The target is a bacterial HicB family protein.

Target sequence: MMRYRGYEARVEPDPRAGILHGEVVGIRDVITFQAESADQIEQAFHDSVDYYLGFCRRRGEHPETPGQ

Starting nanobody, numbered sequentially along the chain: QVQLVETGGGLVQPGGSLRLSCAASGFDMRGYAFGWARQVPGKGLEWVSYIYGSTFFLYQDSVKGRFTISRDNAKSTVYLQMNSLKPEDTAVYYCATEGLSDLDDSSTISWGQGTQVTVSS

Modelled complex:
């Protein structure tokens, strides 16, 4: 499990597509991300969380946070 | 000048599918996030799904597993595939775009004119 700014994500390889697929866990909305390498998937996770938080702020919405 | 034009709306029965298209012009799509929001009758505007580049995707809980967002930069087009449609999905759907500035919390949102989706038996 990767952790960033209070969010956690699981990553699964997709060998047929040659990519890694990640999903933020512990929330009801869906945040997914993907990359071609382990170095890139961690950065994609961080970017997705940063974007999500800004997205919610710009709309005046409270972001979901995991129960922990 | 940024222009977004939605097409693909219409009348469909519950359980049906529609594919919305958003044609973008007047700018380079590669620097922008794209998404869809909808105006449900008698309610405010609510976001539905957003895509940033090819790397991450957002879906609101109410549409997960039913809607899929995608983009084709070569065609300057963003798509929303809507499956298993329900009467509660009835709304005017707007394409929207945001600049991807890591230094600008006040990024400008541009909107299309909207396309009506009606889900009714």

All structures and outcomes described here are computed by a structure prediction model, and none has been tested by experiment.

The first trial makes the change Leu58Ser in the nanobody's CDR2, where the leucine rests against the target's helical residues Tyr52 and Phe55. Predicted binding is greatly reduced, and the variant cannot be placed on the target with confidence. A small, polar serine probably cannot cover the aromatic surface that leucine buries. The starting design remains the parent, the best design so far and the one on which the next change is made.

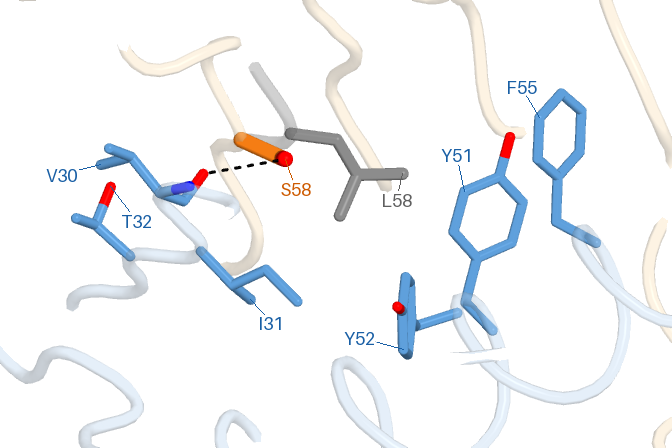
Leu58Ser near target Tyr51, Tyr52 and Phe55, with the old side chain in gray, the new one in orange and target residues in blue. Throughout, dashed lines are the polar contacts of just the one model drawn; a bond that most other predictions lack is treated as absent in the text.

Next comes Ser54Thr, at a CDR2 position whose backbone forms a hydrogen bond with target Gln34. Predicted binding is essentially unchanged. Threonine makes the same bond, as might be expected when the main chain supplies the contact. The parent keeps its serine.

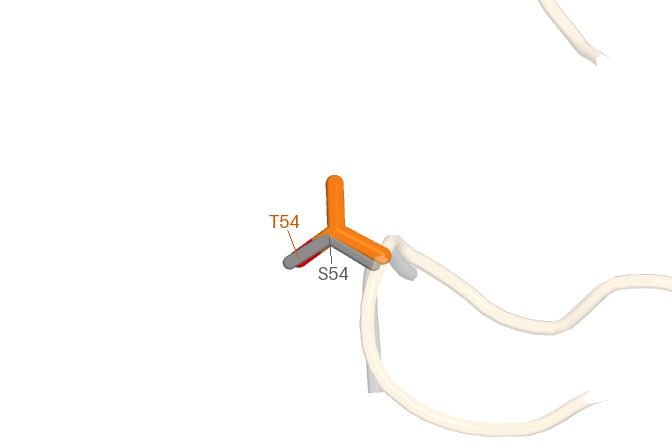
Ser54Thr, with no target residue near enough to be drawn.

The third trial combines Phe56Thr + Tyr59Lys + Glu98Gln. In CDR2, Phe56 lies against target Ser48 and Tyr51, while Tyr59 touches target Val30 and pairs with it backbone to backbone. Glu98, in CDR3, hydrogen bonds to target Tyr51 and forms salt bridges with Arg58 and Arg59. The modelled interface deteriorates sharply.

The nanobody shifts on the target. Thr56 now bonds to target Thr32, Lys59 leaves Val30 for Asp29, Glu61 and Phe55, and the neutral Gln98 only grazes Arg58. The framework residue Trp47 loses its contacts with target Asp29 and Glu61. The new interactions apparently fail to make up for the lost packing, backbone pairing and salt bridges, though no single change can be blamed. All three are discarded.

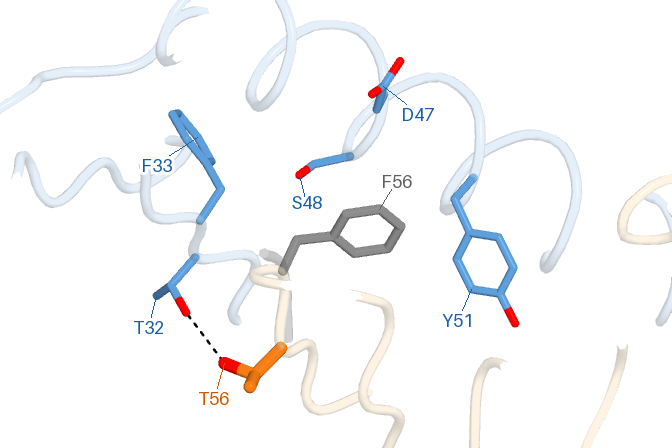
Phe56Thr beside target Thr32, Phe33, Asp47, Ser48 and Tyr51.

Phe56Arg alters just one of these sites, replacing the ring that meets target Ser48 and Tyr51. The result is a large fall in predicted binding, and no reliable arrangement of the complex emerges. Although target Asp47 is nearby as a possible partner, a long, charged side chain seems poorly suited to this packing site. Phenylalanine stays.

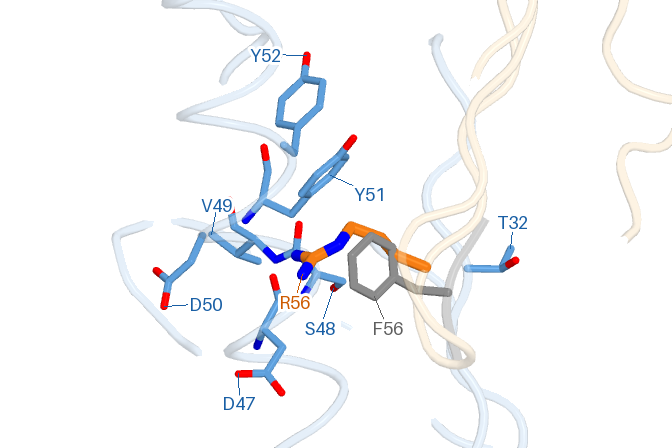
Phe56Arg, superimposed on the parent's pose, near target Thr32, Asp47, Ser48 and Tyr51.

Ser54Ala removes the hydroxyl from the residue whose backbone bonds to target Gln34. The modelled interface is about as good as before. Alanine preserves the bond, which, together with the threonine result, suggests that the serine side chain contributes little. The parent is retained.

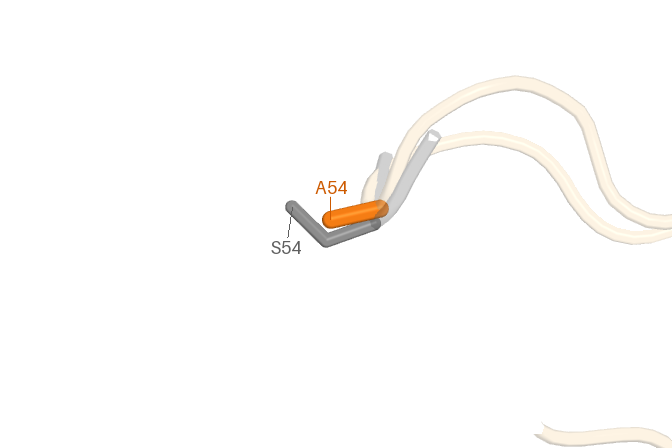
Ser54Ala, shown without target residues because none lies close enough.

The sixth trial is Thr55Val + Tyr59Arg + Asp105Glu. In the parent, Thr55 and Tyr59 of CDR2 pair with the backbones of target Gln34 and Val30, respectively, and Tyr59 also leans on Val30. Asp105 of CDR3 forms a salt bridge with target Arg57. Predicted binding drops steeply, and the model finds no dependable placement for the nanobody. Valine keeps the shape of threonine and glutamate keeps the charge of aspartate, making the arginine a plausible suspect, but this trial cannot separate their effects. None is kept.

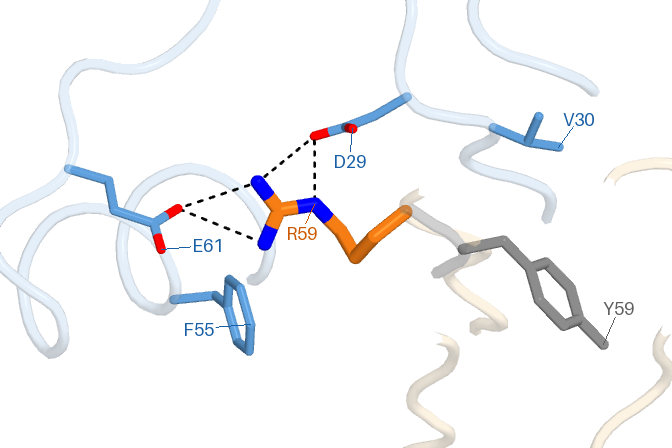
Tyr59Arg with target Asp29, Val30, Phe55 and Glu61.

Phe56Tyr adds a hydroxyl to the ring that sits against target Ser48 and Tyr51. The modelled interface deteriorates. The tyrosine contacts target Ala44, Asp47 and Ser48 and hydrogen bonds to Asp47, but it no longer packs against Tyr51. As with arginine, the likely difficulty is fitting a longer side chain with a polar tip into this site, and the added hydrogen bond does not compensate. The change is dropped.

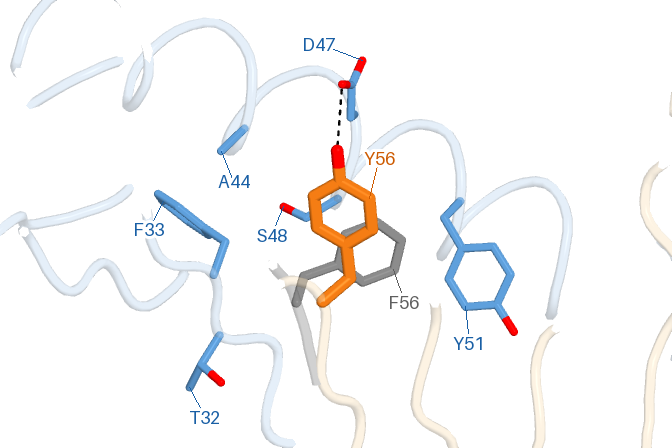
Phe56Tyr among target Thr32, Phe33, Ala44, Asp47, Ser48 and Tyr51.

With Tyr59Glu, an acid replaces the aromatic residue that touches target Val30 and pairs with its backbone. Predicted binding is reduced. Glutamate preserves both contacts, but the hydrogen bonds from nanobody Ser54 to target Gln34 and from nanobody Glu98 to target Tyr51 disappear. Meanwhile, the nanobody's Asp61 gains a salt bridge with target Arg28, and its Leu100 reaches target Tyr51. A charged side chain may be a poorer neighbour for the nonpolar Val30 than a ring is. The parent keeps Tyr59.

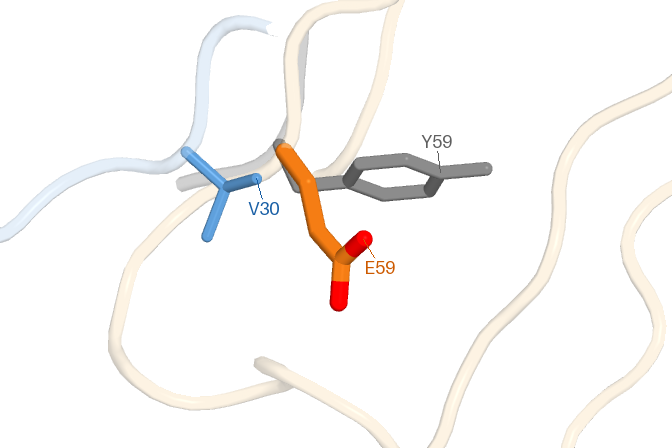
Tyr59Glu next to target Val30.

The ninth trial, Tyr50His, concerns a CDR2 residue that lies against target Phe55 and Arg59 and hydrogen bonds to the arginine. Here the modelled interface deteriorates. Histidine retains only the Phe55 contact. Nanobody Trp47 also parts from target Asp29 and Glu61, and Glu98 loses its bond to target Tyr51, although Leu100 now touches that ring. The shorter histidine probably cannot span Phe55 and Arg59 as tyrosine does, and it is not adopted.

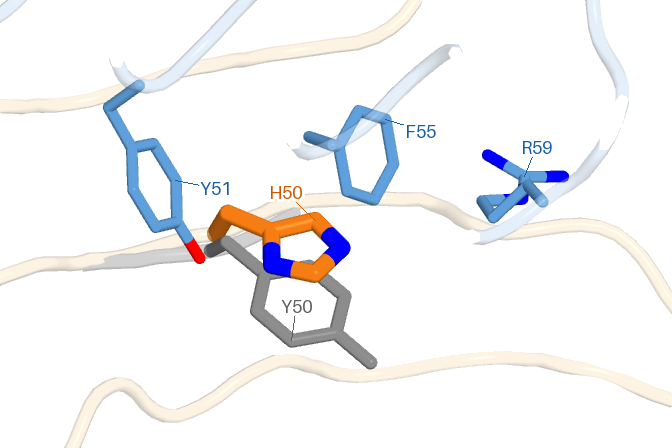
Tyr50His with target Tyr51, Phe55 and Arg59.

Ile109Tyr changes a CDR3 residue that has no consistent contact with the target. There is no appreciable difference in predicted binding. The larger tyrosine just brushes target Arg58 and Arg59, presumably too lightly to matter, so the starting design is still the parent.

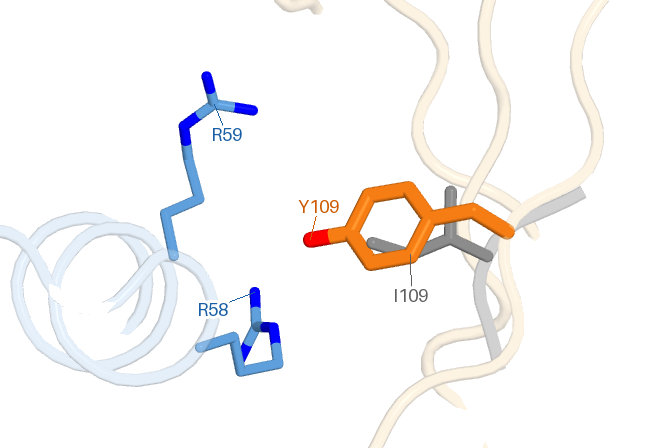
Ile109Tyr near target Arg58 and Arg59.

Ser106Tyr also places an aromatic ring in CDR3, at another position that makes no lasting contact with the target. The modelled interface improves. The tyrosine makes no persistent contact either, so direct interactions do not explain the gain; an effect on the loop's conformation is one possibility. This variant becomes the parent.

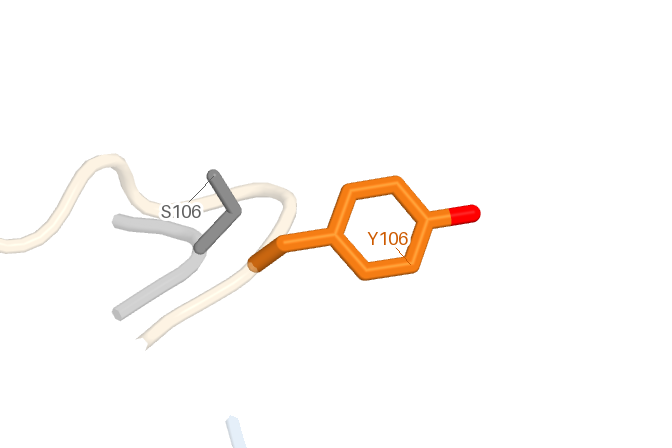
Ser106Tyr, with no target residue within drawing distance.

The twelfth trial is Phe56Ile. In the current parent, this phenylalanine contacts target Phe33, Asp47, Ser48 and Tyr51. Predicted binding is improved. Isoleucine touches only Asp47 and Ser48, but the nanobody's Tyr52 now packs against target Tyr51, and its Thr55 against target Gln34. A compact hydrophobic side chain may fill the site while letting neighbouring CDR2 residues settle closer. That reading also fits the earlier trials, since arginine and tyrosine are both larger and more polar, and threonine, tried only in combination, is small but polar. Ile56 joins Tyr106 in the parent.

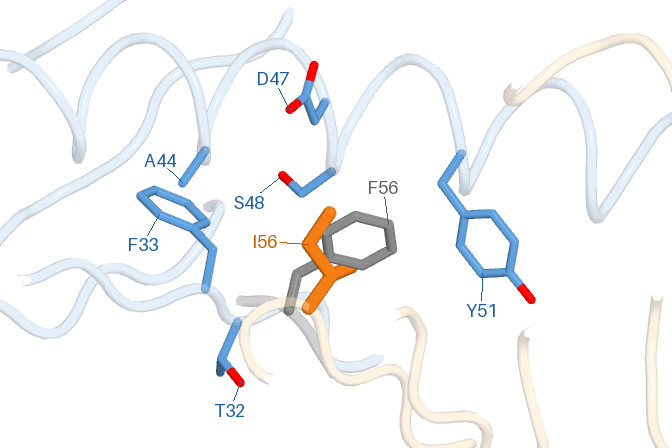
Phe56Ile among target Thr32, Phe33, Ala44, Asp47, Ser48 and Tyr51.

Ser101Glu introduces a negative charge at a CDR3 position with no regular partner on the target. Predicted binding stays about level. The glutamate finds no partner either, which suggests that an acid gains little from the target's arginines unless it is placed to reach them. Serine is retained.

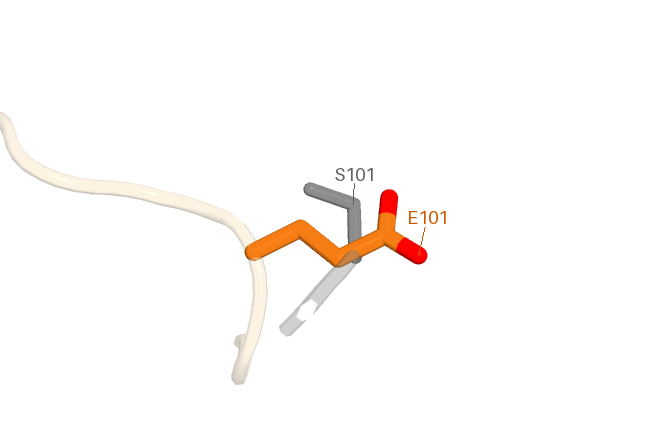
Ser101Glu, with no target residue close enough to appear.

Ile109Val shortens a CDR3 side chain that does not normally touch the target. The modelled interface neither improves nor deteriorates noticeably. Valine likewise stays clear of the target, and since tyrosine was also tolerated here, the position appears to have little influence. The parent stands.

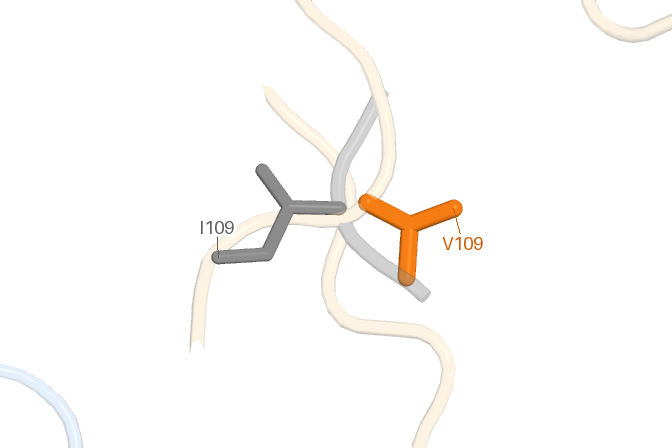
Ile109Val, drawn without target residues because none is nearby.

The fifteenth trial brings together Tyr52Val + Ser54Asp + Asp104Gly. In CDR2, the nanobody's Tyr52 rests on target Tyr51 and the backbone of Ser54 bonds to target Gln34, while Asp104 in CDR3 has no stable contact. The combination improves predicted binding.

Val52 and Asp54 keep the contacts of the residues they replace, and Gly104 stays off the target. The gains appear further along CDR3. Asp105 recovers the salt bridge with target Arg57 that it had in the starting design, and Tyr106 now packs against target Tyr51 while its backbone bonds to Arg58. In exchange, nanobody Thr55 stops packing against target Gln34, and Leu58 against target Tyr52. The smaller valine may make room for Tyr106, and glycine may let the loop bend toward the target, but neither change is tested alone. All three pass into the parent.

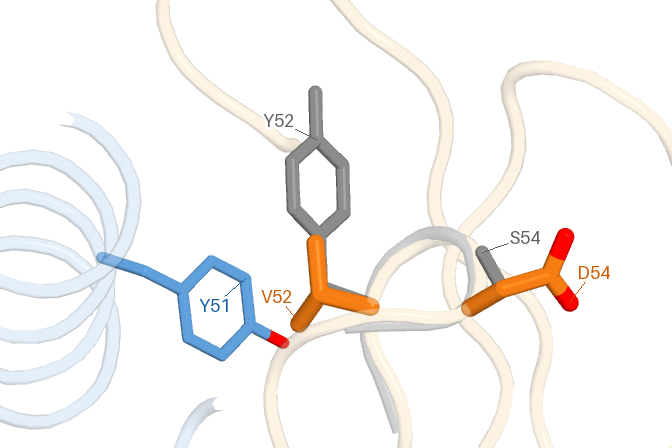
Tyr52Val and Ser54Asp, shown with target Tyr51.

Tyr59Asn puts a short amide in place of the ring at the nanobody position that packs against target Val30 and shares a backbone hydrogen bond with it. The modelled interface deteriorates severely. Asparagine loses both interactions and makes only a glancing contact with target Asp29, and the salt bridge between nanobody Asp105 and target Arg57 is lost too. Asparagine, like glutamate, lacks tyrosine's broad packing surface, and being shorter and less suited to a strand may explain why it gives up the backbone pairing as well. The change is not kept.

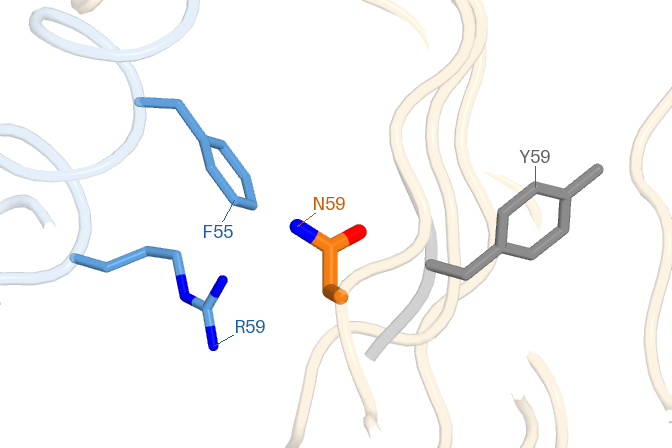
Tyr59Asn, with the parent superimposed on the variant's pose, near target Phe55 and Arg59.

The best design overall is the one from the fifteenth trial, which carries Tyr52Val + Ser54Asp + Phe56Ile + Asp104Gly + Ser106Tyr. Its interface is modelled with confidence, and its predicted binding is greatly improved over that of the starting design.

Final sequence: QVQLVETGGGLVQPGGSLRLSCAASGFDMRGYAFGWARQVPGKGLEWVSYIVGDTIFLYQDSVKGRFTISRDNAKSTVYLQMNSLKPEDTAVYYCATEGLSDLGDYSTISWGQGTQVTVSS

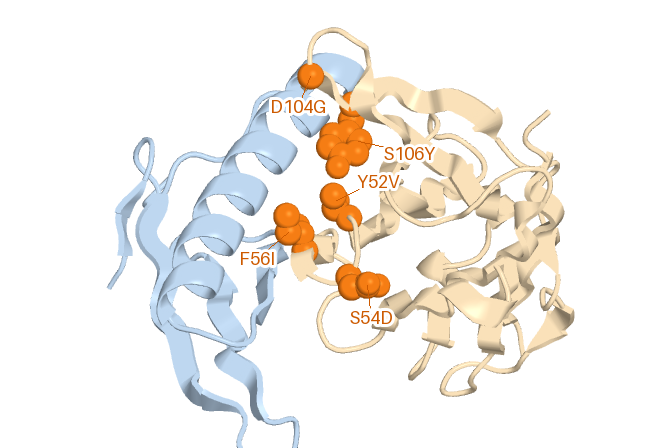
The final complex, with the target in pale blue, the nanobody in pale orange and the side chains that differ from the start as orange spheres.

For this target, the predictions favor a binder that pairs with a strand and covers the neighbouring helical surface. Nanobody residues 55, 57 and 59 bond backbone to backbone with target Gln34, Thr32 and Val30, and framework residues Asp61 and Lys64 extend the contact to target Arg28 and Asp29. Tyrosine is preferred to every alternative tried at nanobody position 59. Against the helical surface, the predictions favor hydrophobic leucine at 58, facing target Ile31, Tyr51 and Phe55, and compact, nonpolar isoleucine at 56, facing Asp47 and Ser48. A tyrosine at 50 reaches both target Phe55 and Arg59, with Trp47 also covering Phe55.

The target's Arg57, Arg58 and Arg59 are met by the nanobody's acidic Glu98 and Asp105, although neither is tested in isolation. Tyr106 is favored and, in the final design, joins Val52 against target Tyr51. Nanobody positions 54, 101 and 109 tolerate the substitutions tried. The changes to avoid, by these predictions, are a small polar residue at 58, a long polar or charged one at 56, a shorter ring at 50, and an acid or short amide at 59.